The target is a bacterial phosphotyrosine protein phosphatase I domain-containing protein.

Target sequence: MTKVLFLCSKNKLRSPTAESIFSNVEGWEVYSAGISNDAEVHVSLEDIEWADYIFVMEKAHKKKLSSKFASAINSQPVISLDIPDSYEYMNKELIKMLKDKVPSLVR

Starting nanobody: QLQLVESGGGLVQAGGSLRLSCTASGSIYNMGWFRQGPGKEREFVAVIFGGDGATYYVDSVKGRFTISRDNAKNTLYLQMNSLKSEDTAVYYCAARTKGSRRDFSYWGKGTRVTVSS

The two are predicted to dock like this:
């Protein structure tokens, strides 16, 4: 099982959309969380250690994750998808961007 | 263990209306509807979020379907108006409890909706 973690700030729109669309991918185990303290599900050190791949939505998220959770990030890649916070949950364009960007980055 | 039981499916003519219900056996936070048409993958239909009550819909149902919930009855609804043959599917209720690590970890067994033209 490939363990994939999707992060955005609040875990409301972008990262739950990613979790929803990739949860049925055979061989993948997928979770989502938020980096902000007021996120729907706040990311934990355990979540980061669990992941084989960590996807964030913006480069600022990658910086914030590194500063908060440096000790949990070992060799797993932390990749920014560069998806702005302008999409509703399960928006068609958001889904297309996720499907275009994510699968080729996961071995 | 949270249980979700859908009801309200059936046969309806195109242009008609149907209301689906989903009763939860315990406390729920986010709830939504997904559907699986013949020979198709399961697709998102609608969600209502527990925090702010915000609703989101797949484009193909916007303006025709309305998701709502009755917290006193622990029940989720999907009002489906102006039904089309492409709405034919098994409709699944899905939910997340507050504090759950996963979104939509709980699923009902589904209720079948058939729209005849």
């Amino acid at each position: 099982m490939t363990k994939v973690l999707f992060l955005c700030s609040k875990n409301k729109l972008r990262s739950p959309t990613a979790e929803s669309i990739f949860s049925n991918v055979e061989g993948w185990e997928v979770y989502s969380a938020g980096i902000s303290n007021d996120a729907e599900v706040h990311v934990s050190l355990e979540d980061i250690e669990w992941a084989d791949y960590i996807f964030v939505m913006e480069k600022a998220h990658k910086k914030k994750l590194s500063s908060k959770f440096a000790s949990a990030i070992n060799s797993q890649p932390v990749i920014s998808l560069d998806i702005p916070d302008s999409y509703e949950y399960m928006n068609k364009e958001l889904i297309k961007m996720l499907k275009d960007k994510v699968p080729s980055l996961v071995r | 263990q949270l249980q979700l039981v859908e009801s309200g499916g059936g046969l309806v003519q195109a242009g008609g209306s149907l209301r689906l219900s989903c009763t939860a056996s315990g406390s729920i936070y986010n709830m939504g509807w997904f559907r699986q048409g013949p020979g198709k993958e399961r697709e998102f239909v609608a969600v209502i979020f527990g925090g702010d009550g915000a609703t989101y819909y797949v484009d193909s149902v916007k303006g025709r379907f309305t998701i709502s919930r009755d917290n006193a009855k622990n029940t989720l609804y999907l009002q489906m108006n102006s039904l089309k043959s492409e709405d034919t599917a098994v409709y699944y209720c899905a939910a997340r409890t507050k504090g759950s690590r996963r979104d939509f970890s709980y699923w009902g067994k589904g209720t079948r909706v058939t729209v005849s033209s």

All structures and effects on binding here are computed rather than measured, with each outcome reflecting how a model rates the predicted interface.

## Round 1: S100D/R101N

With S100D/R101N, predicted binding is sharply reduced. In the starting design, our first template, binder Arg101 rests on target Tyr31 and forms a salt bridge with target Asp47, while binder Ser100 only grazes target Val41. The variant has no reliable pose. Removing a positive charge and adding a negative one near an aspartate is a plausible cause.

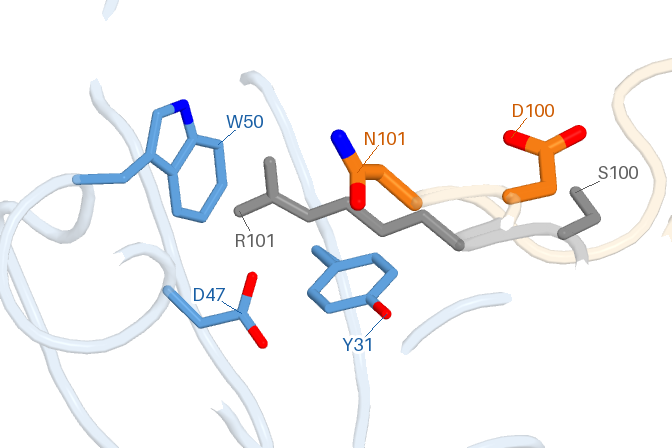
S100D/R101N near target Tyr31, Asp47 and Trp50, with old side chains in gray, new ones in orange and target residues in blue. Throughout, dashed lines are the polar contacts of just the one model drawn; the text follows the consensus of the predictions, so the two can differ.

## Round 2: R101G

The single swap R101G is predicted to destabilize the complex. Glycine has no side chain to pair with target Asp47 or lie against target Tyr31, and the binder cannot be placed with confidence. The starting pose seems to depend on these arginine contacts, and the template stands.

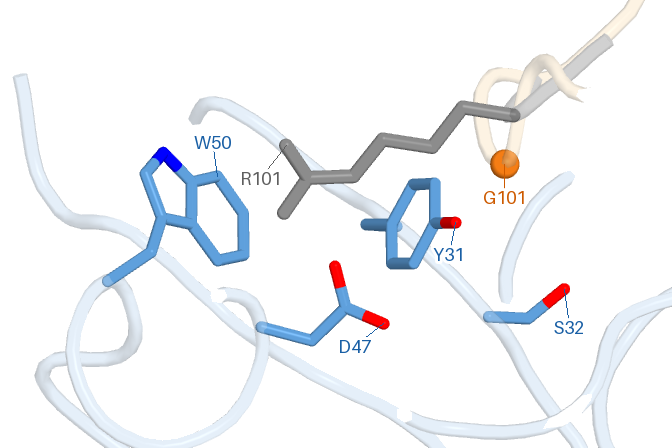
R101G beside target Tyr31, Ser32, Asp47 and Trp50.

## Round 3: N30T/S100R/D103I

N30T/S100R/D103I improves predicted binding and becomes the template. Binder Arg100 takes over the salt bridge to target Asp47, lies against target Tyr31 and Val41, and hydrogen-bonds to the backbone of target Ser32. As the pose shifts, binder Arg101 turns to the target's Glu19, Ser23 and Val30.

Binder Ile103 nestles against target Glu19 and Ser20, replacing a backbone hydrogen bond to Glu19, while binder position 30 has no steady contact before or after. A more positive loop probably suits this acidic surface, though no single swap can take the credit.

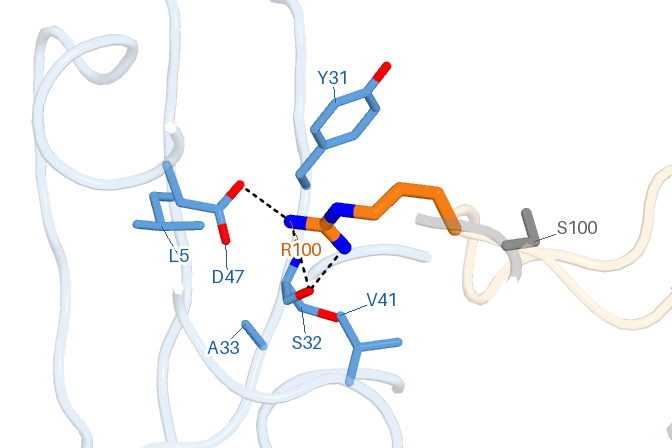
S100R among target Tyr31, Ser32, Val41 and Asp47.

## Round 4: V47I/F49T/I103Y

By the score, V47I/F49T/I103Y is far inferior to the template. Binder Ile47 still meets target Tyr89, but Thr49 gives up the phenylalanine's packing against target Lys12 and Tyr89. Binder Tyr103 reaches target Pro16, and in the shifted pose binder Arg100 loses several contacts. Losing the ring at 49 may be the main cost, but the swaps cannot be separated.

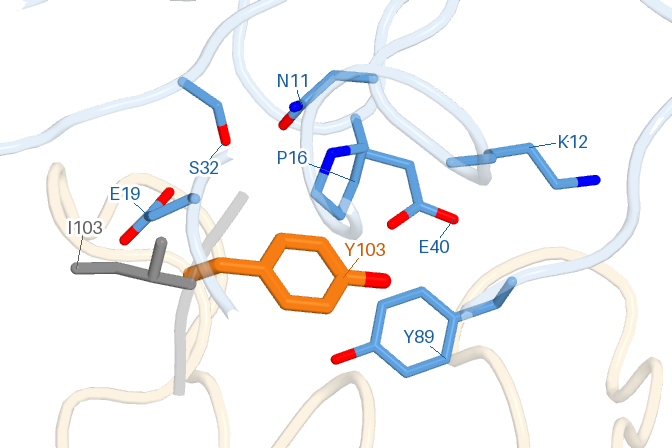
I103Y near target Pro16, Glu19 and Tyr89, with the old binder laid onto the new pose.

## Round 5: F49Y

F49Y alone greatly reduces predicted binding. The tyrosine hydrogen-bonds to the backbone of target Lys12 and sits against that residue and target Glu40, but it leaves target Tyr89. The binder moves, and its Tyr56 loses contact with target Glu88. The new hydrogen bond apparently fails to repay the lost packing.

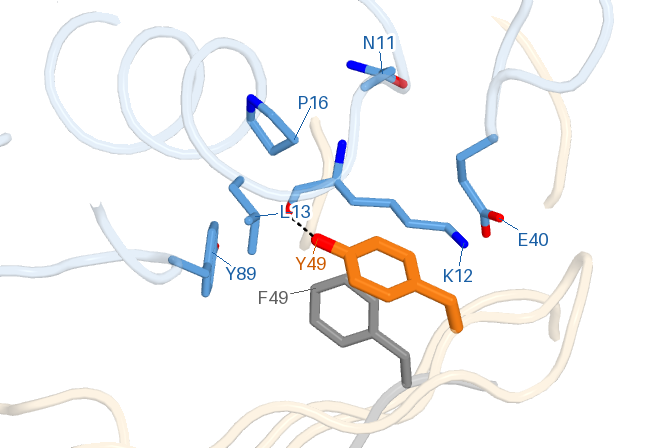
F49Y surrounded by target Lys12, Pro16, Glu40 and Tyr89.

## Round 6: R100T

Predicted binding is essentially unchanged by R100T, so the template keeps its arginine. Threonine holds none of the old contacts, including the salt bridge to target Asp47. However, the binder resettles so that its Tyr29 and Thr30 hydrogen-bond to target Glu40, which may offset the loss.

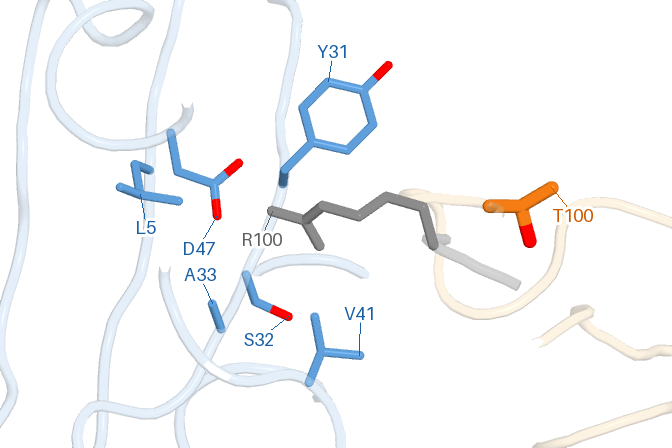
R100T next to target Tyr31, Ser32, Val41 and Asp47.

## Round 7: R96S/R100Y/R101D

Together, R96S/R100Y/R101D are predicted to destabilize the complex severely. Binder Arg96 has no steady contact to lose, but Arg100 and Arg101 pair with target Asp47 and Glu19 in the template. No trustworthy pose emerges for the variant. Removing three positive charges while adding an acid is probably too much for a loop facing carboxylates.

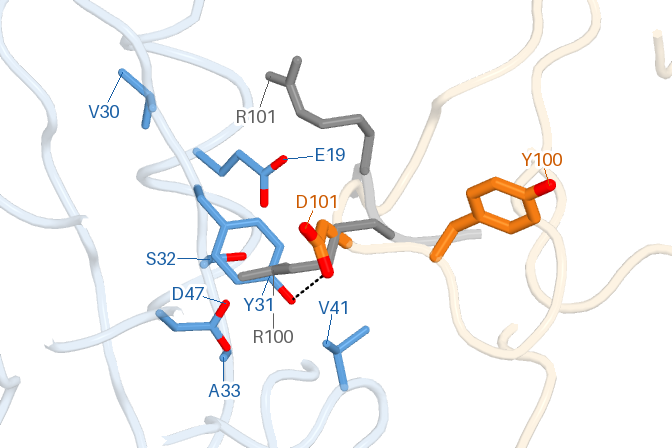
R100Y/R101D near target Glu19, Tyr31 and Asp47.

## Round 8: R101D

On its own, R101D leaves predicted binding about the same and is not kept. The aspartate merely brushes target Tyr31, giving up the arginine's bonds to target Glu19, Ser23 and Val30. Again the pose shifts, and binder Tyr29 and Thr30 engage target Glu40. Binder Arg101 seems more dispensable than in round 2, perhaps because Arg100 now supplies the charge for target Asp47.

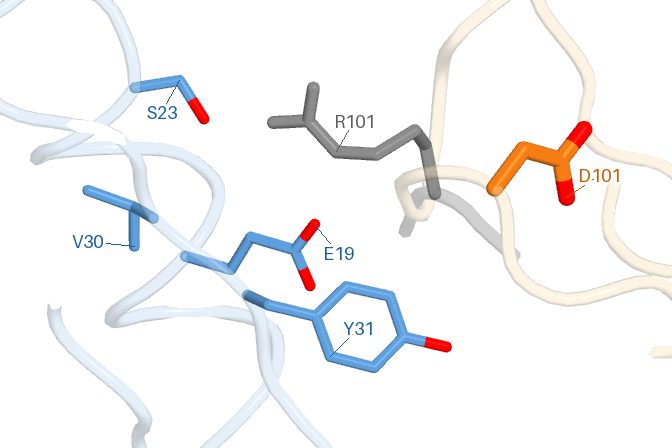
R101D beside target Glu19, Ser23, Val30 and Tyr31.

## Round 9: Y56K/R101M/R102S

Y56K/R101M/R102S brings a large reduction in predicted binding. Binder Lys56 gains a salt bridge to target Glu88 but lacks the tyrosine's packing against target Tyr89, and binder Lys62 loses its own bridge to that glutamate. Binder Met101 makes only glancing contact, and Ser102 offers a hydrogen bond to target Glu19 in place of the arginine's broad footprint. Trading one salt bridge for another probably does little to cover these losses.

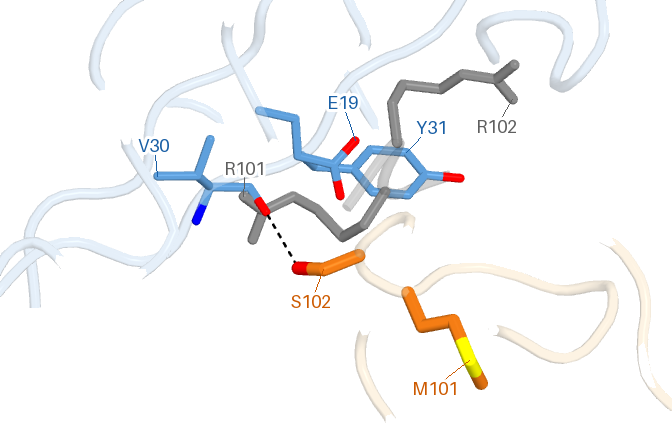
R101M/R102S near target Glu19, Val30 and Tyr31, with the old binder laid onto the new pose.

## Round 10: A54K/F104L

The pair A54K/F104L is far inferior by the score. Binder Ala54 lightly touches target Lys12, whereas a lysine there finds no steady partner, possibly because like charges repel. Binder Leu104 only skims target Tyr89, where phenylalanine fits against the ring. Either swap could be responsible.

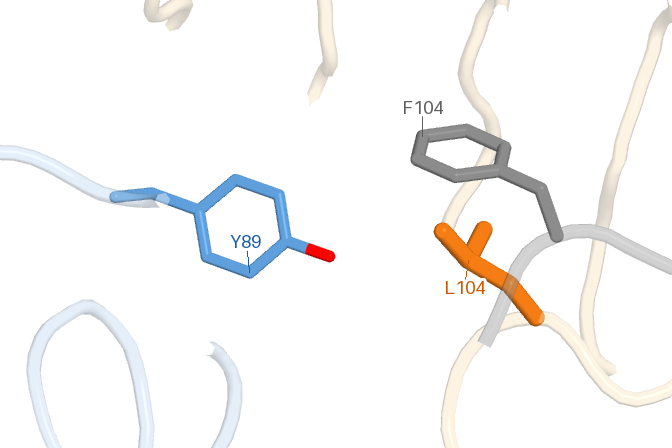
F104L beside target Tyr89.

## Round 11: Y29R/I103L/F104R

Y29R/I103L/F104R is predicted to destabilize the complex strongly. In the template, binder Tyr29 grazes target Glu40, binder Ile103 meets target Glu19 and Ser20, and binder Phe104 leans on target Tyr89. The variant's pose is too uncertain to read, but extra positive charge does not appear to make up for the residues it replaces.

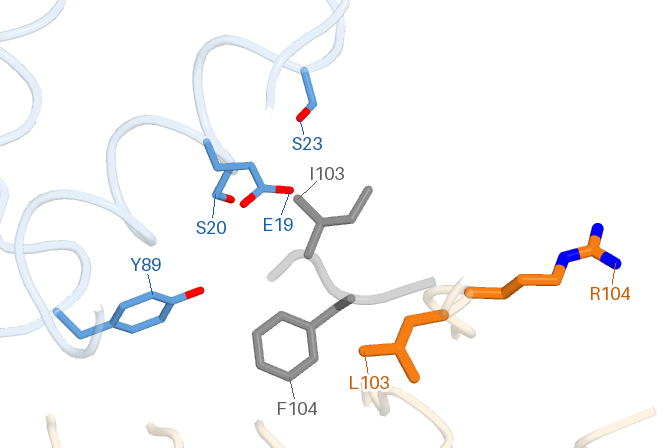
I103L/F104R laid onto the template's pose, near target Glu19, Ser20 and Tyr89.

## Round 12: R100T/R101D/I103P

Under R100T/R101D/I103P, predicted binding is heavily reduced, and no dependable pose remains. The first two swaps are each tolerated alone, but together they remove the binder's salt bridges to both target Asp47 and Glu19. Proline also restricts the backbone and lacks an amide hydrogen, so it may distort the loop.

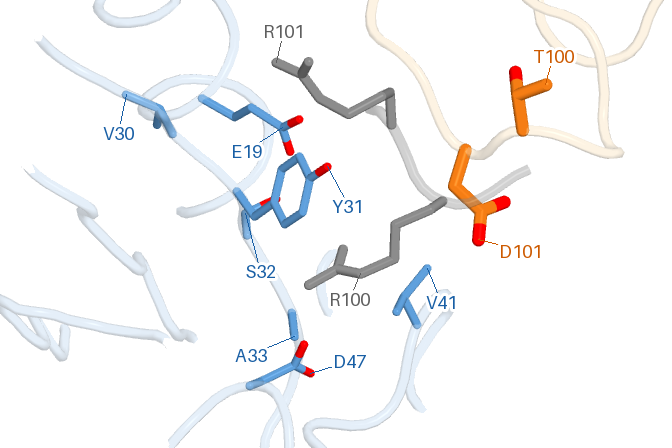
R100T/R101D laid onto the template's pose, near target Glu19, Tyr31 and Asp47.

## Round 13: A54Y/G99F/I103Y

The score rates A54Y/G99F/I103Y as far inferior. Binder Ala54 and Gly99 are small residues just touching target Lys12 and Val41, respectively, and binder Ile103 already fits against target Glu19 and Ser20. Three new rings may crowd these sites, though without a reliable pose the contacts cannot confirm it.

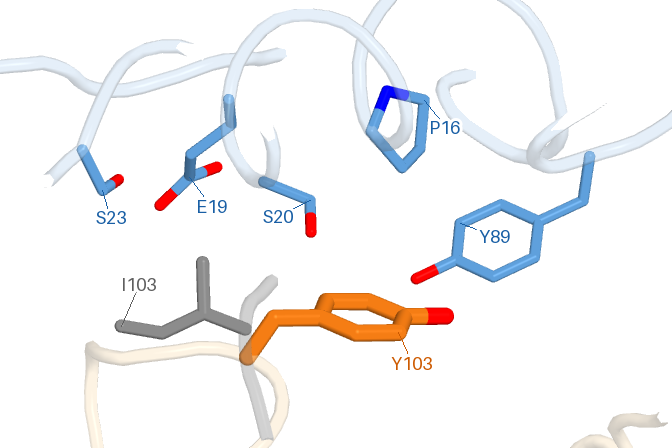
I103Y laid onto the template's pose, near target Pro16, Glu19 and Ser20.

## Round 14: F49E/D52I/R102Y

F49E/D52I/R102Y reduces predicted binding by a wide margin. The swaps remove the ring that meets target Lys12 and Tyr89, the aspartate paired with target Lys12, and the arginine paired with target Glu40. The binder has no clear placement afterward, plausibly because several anchors go at once.

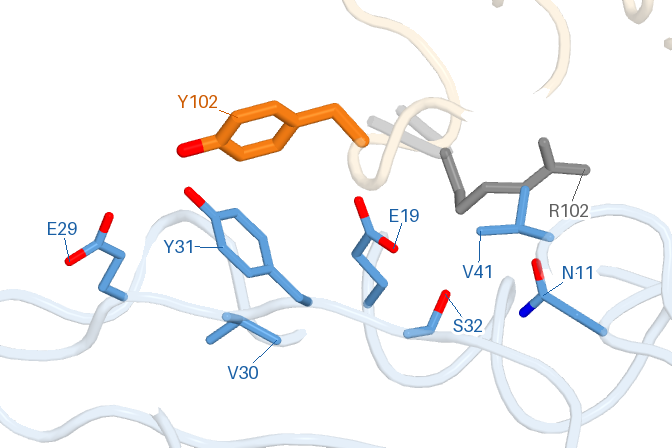
R102Y among target Asn11, Glu19, Tyr31 and Val41.

## Round 15: F49W

F49W is predicted to stabilize the complex and joins the template. Tryptophan preserves the packing against target Lys12 and Tyr89 and extends it to target Pro16 and Glu40. The pose shifts, bringing binder Tyr29 and Thr30 onto target Glu40 while binder Arg100 and Arg101 shed some contacts.

A similar shift accompanies F49Y, so movement alone is unlikely to explain the gain. The larger ring probably helps by reaching new surface while holding target Tyr89, which both tyrosine and threonine let go.

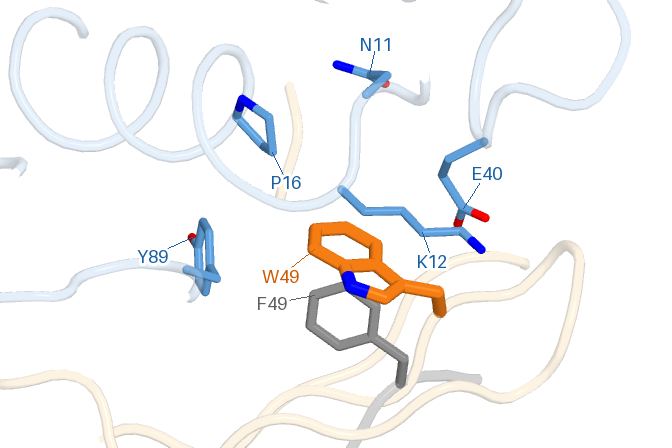
F49W among target Lys12, Pro16, Glu40 and Tyr89.

## Round 16: A54S/R101D

A54S/R101D is superior by the score, and both swaps are kept. Neither old residue has a steady contact in the Trp49 template. Binder Ser54 now hydrogen-bonds to target Lys12, while binder Asp101 just grazes target Tyr31. The new hydrogen bond is an appealing explanation, but neither swap is tested alone on this template.

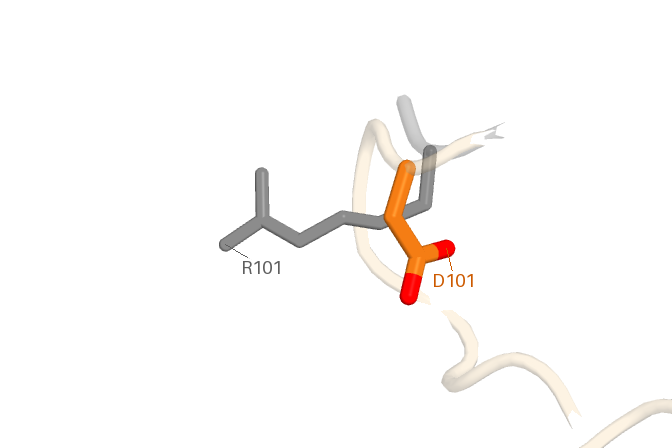
R101D, with no target residue close enough to be drawn.

## What the predictions favor

The best design carries N30T/F49W/A54S/S100R/R101D/D103I. Its predicted binding is greatly improved over the start, and its interface is modelled with confidence.

Final nanobody: QLQLVESGGGLVQAGGSLRLSCTASGSIYTMGWFRQGPGKEREFVAVIWGGDGSTYYVDSVKGRFTISRDNAKNTLYLQMNSLKSEDTAVYYCAARTKGRDRIFSYWGKGTRVTVSS

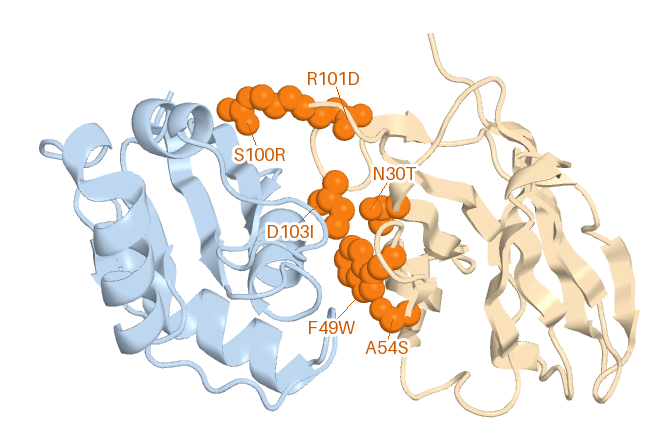
The whole final complex, with the target in pale blue, the binder in pale orange and side chains that differ from the start as orange spheres.

The predictions favor a hydrophobic, largely aromatic cradle for target Tyr89, built from binder Phe44, Val47, Trp49, Ile103 and Phe104, with binder Tyr56 covering nearby target Leu13 and Glu88. Tryptophan at 49 has the clearest support, as the only swap that improves predicted binding by itself.

Around that core, they favor matched polar partners. Target Lys12 takes an acid and a small hydroxyl, binder Asp52 and Ser54. Target Glu40 takes hydrogen bonds from the binder's Tyr29, Thr30 and Gly50 and Gly51 backbones. Target Glu88 and Asp47 pair with positive side chains, binder Lys62 and Arg100.

The predictions argue against losing contact with target Tyr89 and against stripping arginine from both binder positions 100 and 101. Variants with bulky residues at binder position 54, or without the ring at 56 or 104, also fare poorly, although those warnings come only from combined swaps.